Engineer: The target is the uncharacterized Escherichia coli protein YdiL: MNAYELQALRHIFAMTIDECATWIAQTGDSESWRQWENGKCAIPDRVVEQLLAMRQQRKKHLHAIIEKINNRIGNNTMRFFPDLTAFQRVYPDGNFIDWKIYQSVAAELYAHDLERLC

The starting minibinder is: GVEELIEKIREEAGKSPMGEDMDKFFESVSKEEFEAVLKAIEEGDEEFLDEFFGKLARKIDIDVDDAWNLLEFIKEQ

Here is the predicted structure of the unmutated complex.
């Protein structure tokens, strides 16, 4: 994973650098994250592994919904949770990362005209 | 009244694959609960709708995305 791929995943998950430092790197060290994204420092293997796991979870969720859409007739809608509190009302055990993954899937499906958002 | 609206919604949903899930919805949701859902729709009470349909999805064993499709169908009627 290079600096461009790191930044692209952060944009895909709509996370700030501070949020990534807190929830992905689990250090709260936003300056280190900035150095990884600008190519000045190598990305730690553990951070790469976590991001790849998140990407895989996102891909699995996205594929499952697209498969259902292909097997349905009528309008398809997906909830777009505007904050973590809203997400946790539906998914009580969901954390910040689970919410960002869900939200990014909903956004992509809308962007491809596959889901309406509610 | 509400009973007539329920009958209309079940009939219209029955014309599509959604009909089975809509039948499960009305089998598990009381008239009073459905009236609360209609009121929440009218008032834009997203907190109530999130909680209600999140619990509903678990109760009748459907995906949350399927539950949101039921809500949006109800809004269209």

Analyst: All structures and outcomes here are computed predictions, and none is confirmed by experiment.

Engineer: The first candidate is p.Asp63Gln, in a binder loop. The starting design has no reliable placement on the target, so its contacts are unknown. Does the swap weaken the predicted interaction?

Analyst: No, it stays equally poor. The binder still lacks a dependable position, and the start remains the best design so far.

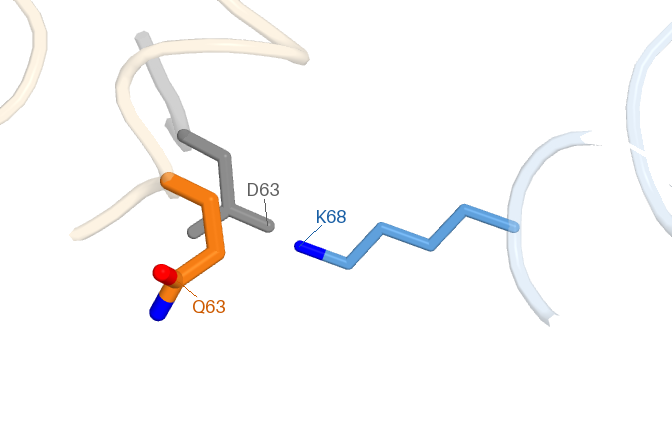
Binder swap p.Asp63Gln near target Lys68, with the old side chain gray, the new one orange and target residues blue. Here and below, any dashes link polar atoms that lie close in one sampled model; the text counts only contacts that most of the models share.

Engineer: How would p.Glu76Leu, in the binder's fifth helix, change modelled engagement?

Analyst: It leaves engagement about unchanged and the placement uncertain. The swap is dropped.

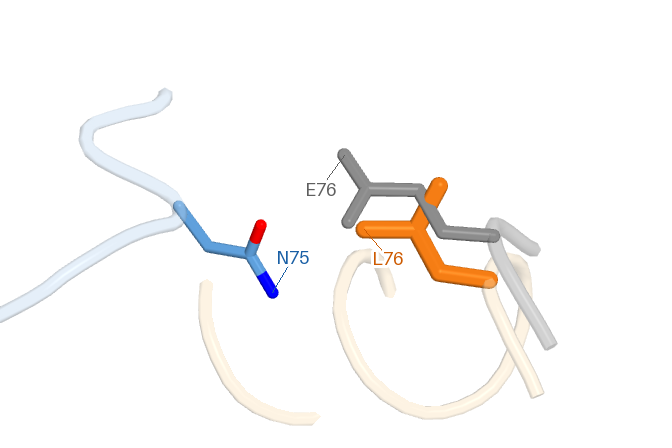
Binder swap p.Glu76Leu with target Asn75.

Engineer: What is the net predicted effect on binding of p.Gly54Trp, in the binder's fourth helix?

Analyst: None. The candidate fares as poorly as the start, with no trustworthy contacts, so glycine stays.

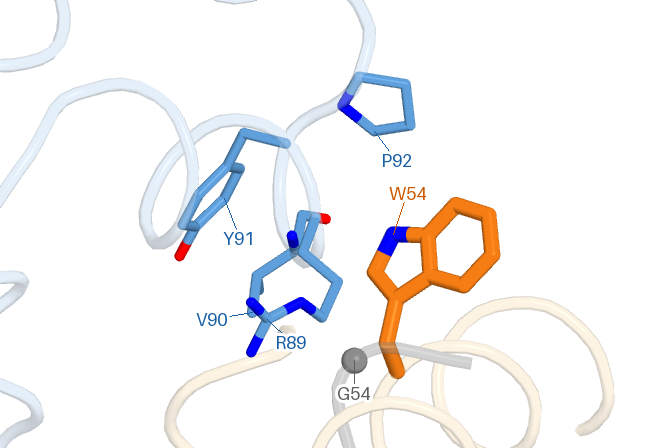
Binder swap p.Gly54Trp with target Arg89, Val90, Tyr91 and Pro92.

Engineer: Is p.Pro17Arg, in its second helix, expected to make the binder stickier?

Analyst: No, the prediction is just as poor, and the binder's position remains unresolved. Proline stays.

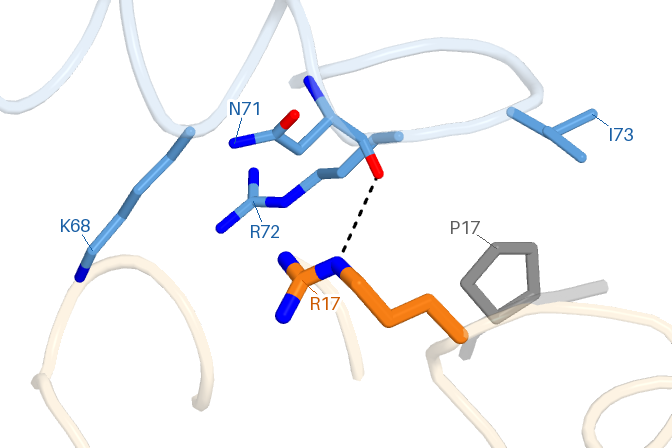
Binder swap p.Pro17Arg with target Lys68, Asn71, Arg72 and Ile73.

Engineer: After p.Arg58Phe, in its fourth helix, is the binder predicted to attach better?

Analyst: No, about as poorly as before, with no credible pose to interpret. The start is retained.

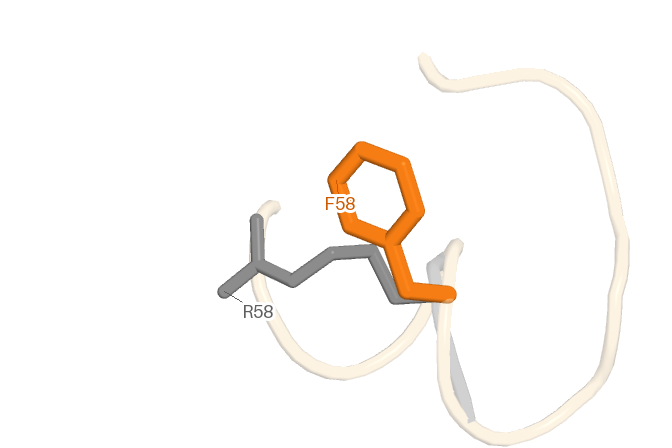
Binder swap p.Arg58Phe, with the old binder overlaid on the new pose and no target residue near enough to draw.

Engineer: Binder Trp68, in the fifth helix, likewise has no assignable contacts. Does p.Trp68Phe weaken the predicted interaction?

Analyst: No, it tightens, and this becomes the best design so far. The binder now takes a credible pose, with its Phe68 against target Arg79, Val90 and Cys118. The smaller ring probably fits a patch where tryptophan is too bulky.

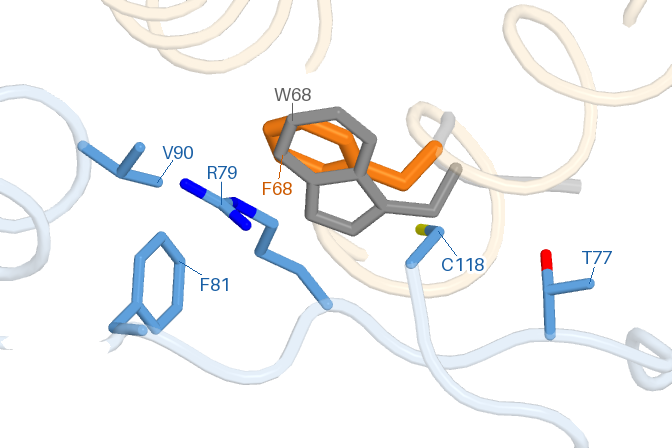
Binder swap p.Trp68Phe with target Thr77, Arg79, Phe81, Val90 and Cys118.

Engineer: In that helix, binder Asp65 forms a salt bridge with target Lys68 but lies near the like charge of target Glu115. How would p.Asp65Glu change engagement?

Analyst: It strengthens predicted engagement and is carried forward. Binder Glu65 hydrogen-bonds to target His61 and Tyr102 and rests against target Ile65. The extra methylene seemingly lets the acid reach new partners, and may ease the repulsion.

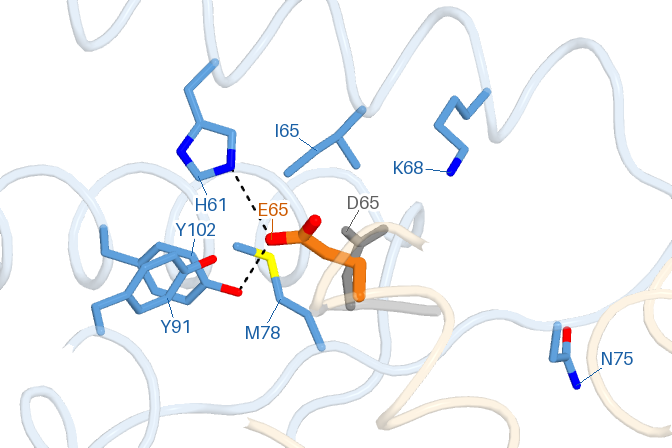
Binder swap p.Asp65Glu with target residues including His61, Ile65, Lys68 and Tyr102.

Engineer: The binder's loop residue Asp63 now has a salt bridge to target Lys68. What is the net effect of p.Asp63Ser?

Analyst: Essentially none on predicted binding, so aspartate stays. Serine hydrogen-bonds to the same lysine, suggesting that a neutral polar group can serve here, though contacts also shift elsewhere.

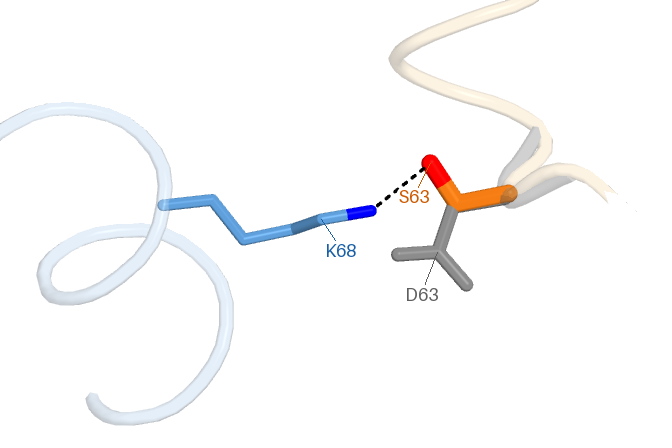
Binder swap p.Asp63Ser with target Lys68.

Engineer: Binder Lys39, in the third helix, has no consistent target contact. Does p.Lys39Asp make the binder stickier?

Analyst: No, it is modelled as about equally sticky, and lysine stays. Aspartate finds no steady partner either, which probably explains why reversing the charge matters little.

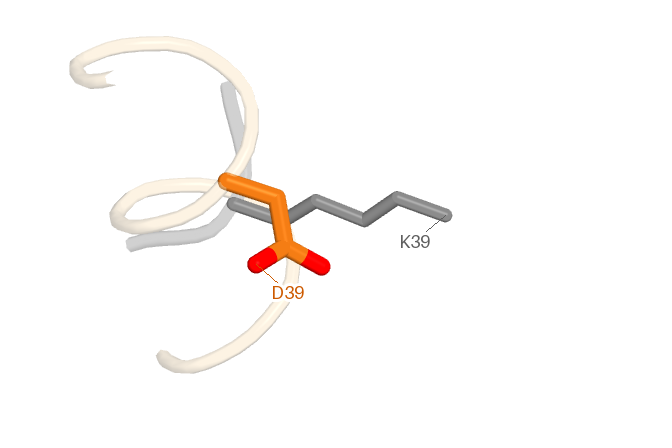
Binder swap p.Lys39Asp, with no target residue close enough to show.

Engineer: Binder Asp66, in the fifth helix, pairs with the charge of target Lys68. Does the binder attach better after p.Asp66Tyr?

Analyst: No, it is predicted to attach less well, so the swap is dropped. Tyrosine lies against target Lys68 and Ile73, and binder Pro17 and Met18 gain contacts too. These apparently fail to make up for the lost salt bridge.

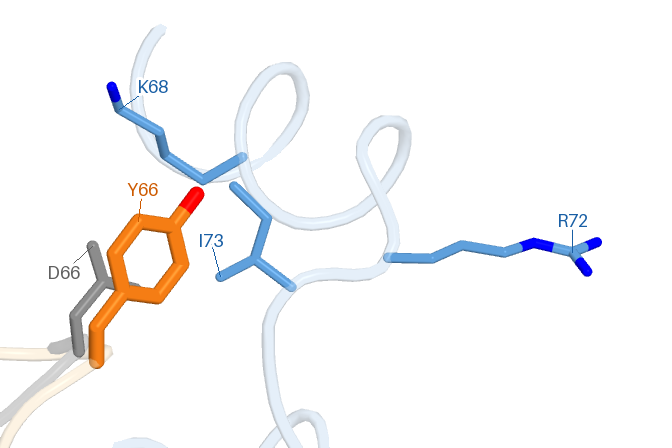
Binder swap p.Asp66Tyr with target Lys68, Arg72 and Ile73.

Engineer: Binder Glu46, in the fourth helix, only grazes target Arg79. Does p.Glu46Gln weaken the interaction?

Analyst: No, the predicted interaction tightens, and the swap joins the best design so far. Glutamine settles against target Arg79. Closer packing may help, but the contacts don't explain why a neutral amide beats an acid beside arginine.

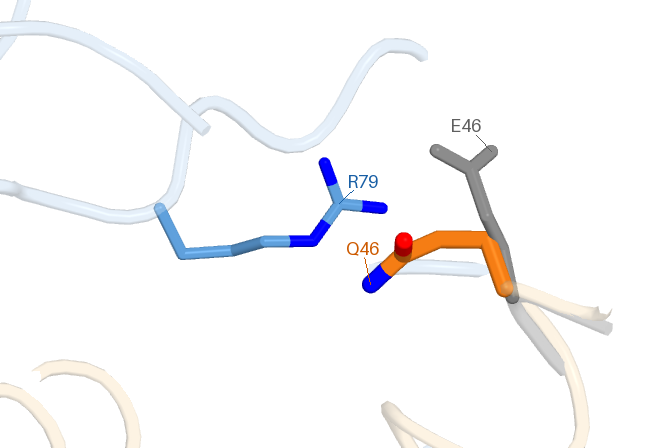
Binder swap p.Glu46Gln with target Arg79.

Engineer: Binder Phe26, in the second helix, makes no lasting target contact. How would p.Phe26Ile change engagement?

Analyst: Computed engagement is about unchanged, so phenylalanine stays. Isoleucine also lacks a steady target partner. Elsewhere, contacts form with target Asn71 and Ile73 while a hydrogen bond to target Thr77 disappears, perhaps balancing out.

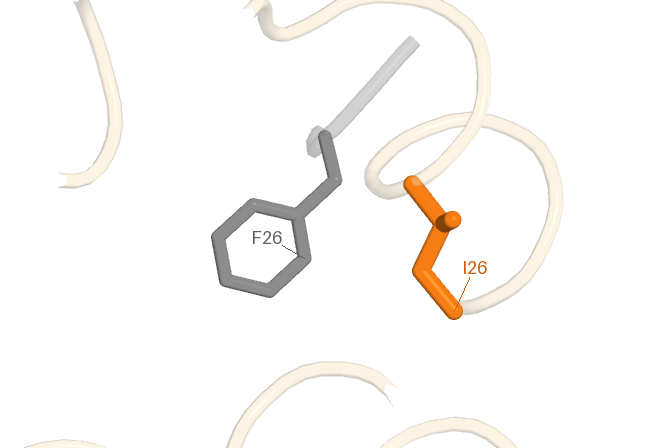
Binder swap p.Phe26Ile, with no target residue within drawing range.

Engineer: In the fifth helix, binder Phe68 currently rests on target Arg79 and Val90. What is the net effect of reverting it with p.Phe68Trp?

Analyst: A large net loss in predicted binding, so phenylalanine stays. Tryptophan keeps those neighbours and adds target Met78, Phe81 and Cys118, but binder Glu65 loses its hydrogen bond to target His61, and binder Glu72 leaves target Cys118. The larger ring probably displaces the helix, so touching more residues need not mean fitting better.

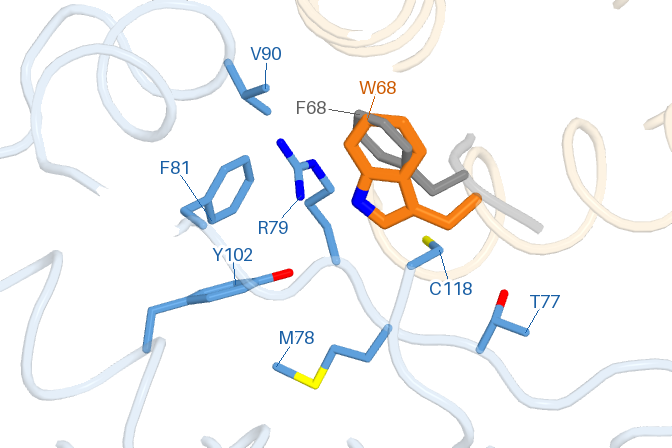
Binder swap p.Phe68Trp with target residues including Met78, Arg79, Phe81, Val90 and Cys118.

Engineer: Binder Asp50, in the fourth helix, forms a salt bridge with target Arg79 and touches target Val90. Does p.Asp50Trp make the binder stickier?

Analyst: No, it is predicted to be far less sticky, and aspartate stays. Tryptophan spreads over target Arg79, Phe81, Pro82, Ala86 and Val90. However, the salt bridge goes, and binder Gln46 and Glu65 lose contacts. Both the missing charge and the added bulk may contribute.

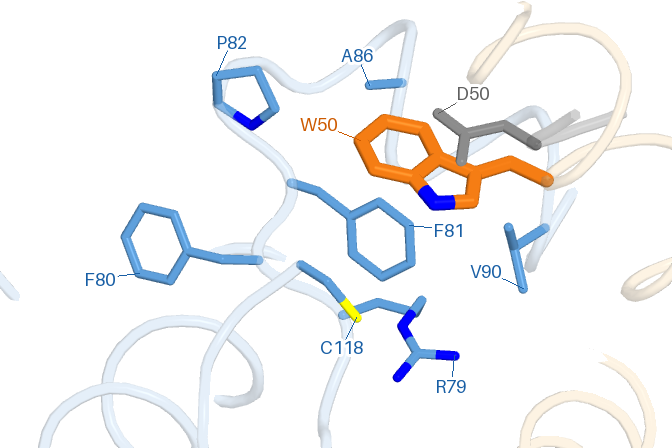
Binder swap p.Asp50Trp with target residues including Arg79, Phe81, Pro82, Ala86 and Val90.

Engineer: One turn along, binder Gly54 just brushes target Val90. Does the binder attach better after p.Gly54Ala?

Analyst: No, modelled attachment is far worse, so glycine stays. Alanine presses on target Val90, while binder Arg58 loses its hydrogen bond to that residue's backbone and its contact with target Pro92. Even a methyl group may wedge the surfaces apart. Tryptophan here probably showed no penalty because the starting design had no reliable pose to lose.

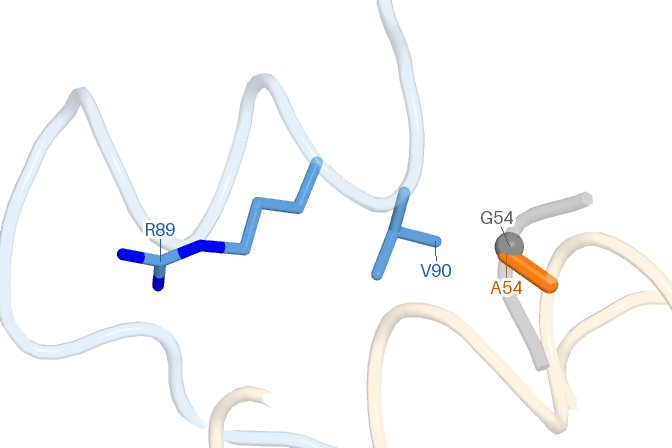
Binder swap p.Gly54Ala with target Arg89 and Val90.

Engineer: Binder Val64, at the start of the fifth helix, sits against target Val90 and Tyr91. Does p.Val64Pro weaken the interaction?

Analyst: Yes, it weakens the predicted interaction and is dropped. Proline keeps both neighbours, but binder Glu65 trades target Ile65 and Tyr102 for Tyr91, and binder Asp66 loses its salt bridge to target Arg72. The rigid ring may alter how the helix sits.

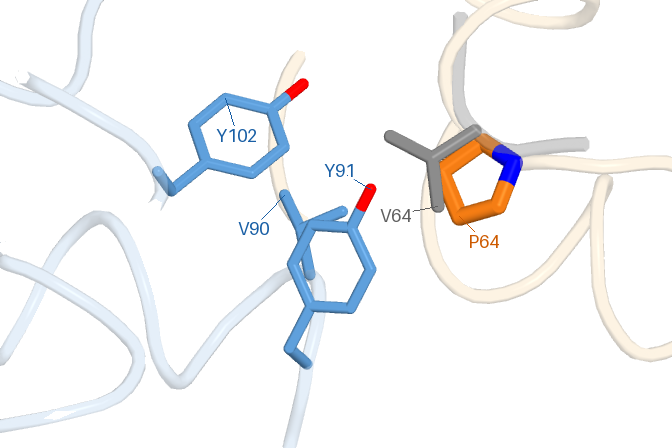
Binder swap p.Val64Pro with target Val90, Tyr91 and Tyr102.

Engineer: Which candidate is best overall?

Analyst: The one combining p.Trp68Phe, p.Asp65Glu and p.Glu46Gln. It ranks far above the start, with moderate confidence in its predicted interface. Its sequence is: GVEELIEKIREEAGKSPMGEDMDKFFESVSKEEFEAVLKAIEEGDQEFLDEFFGKLARKIDIDVEDAFNLLEFIKEQ

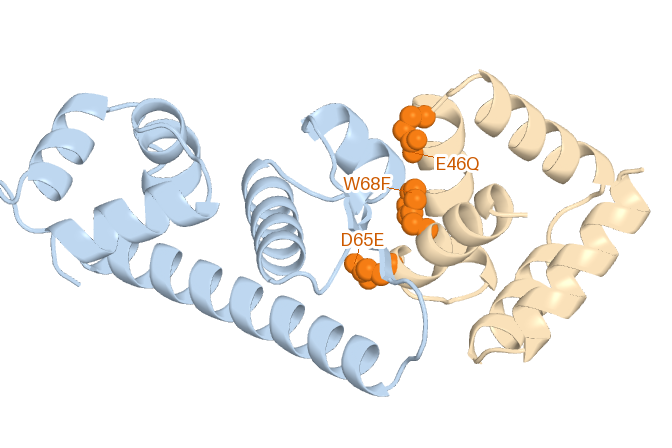
The whole final complex, with the target pale blue, the binder pale orange and side chains that differ from the start as orange spheres.

Engineer: What does this target want from a binder?

Analyst: The predictions favor an interface carried by the binder's fourth and fifth helices. Around target Arg79, Val90 and Tyr91, they prefer closely fitted binder residues: phenylalanine at 68, valine at 64, glutamine at 46 and glycine at 54.

They also favor well-placed binder acids: Asp50 for target Arg79, Asp66 for target Lys68 and Arg72, and the longer Glu65 for target His61 and Tyr102. Binder position 63 accepts aspartate or serine. Binder Glu47, Arg58, Asn69 and Glu72 make contacts too, though these candidates don't establish their best side chains.

The predictions argue against tryptophan at binder position 68, crowding at 54, proline at 64, and trading the salt bridges at 50 or 66 for aromatic bulk.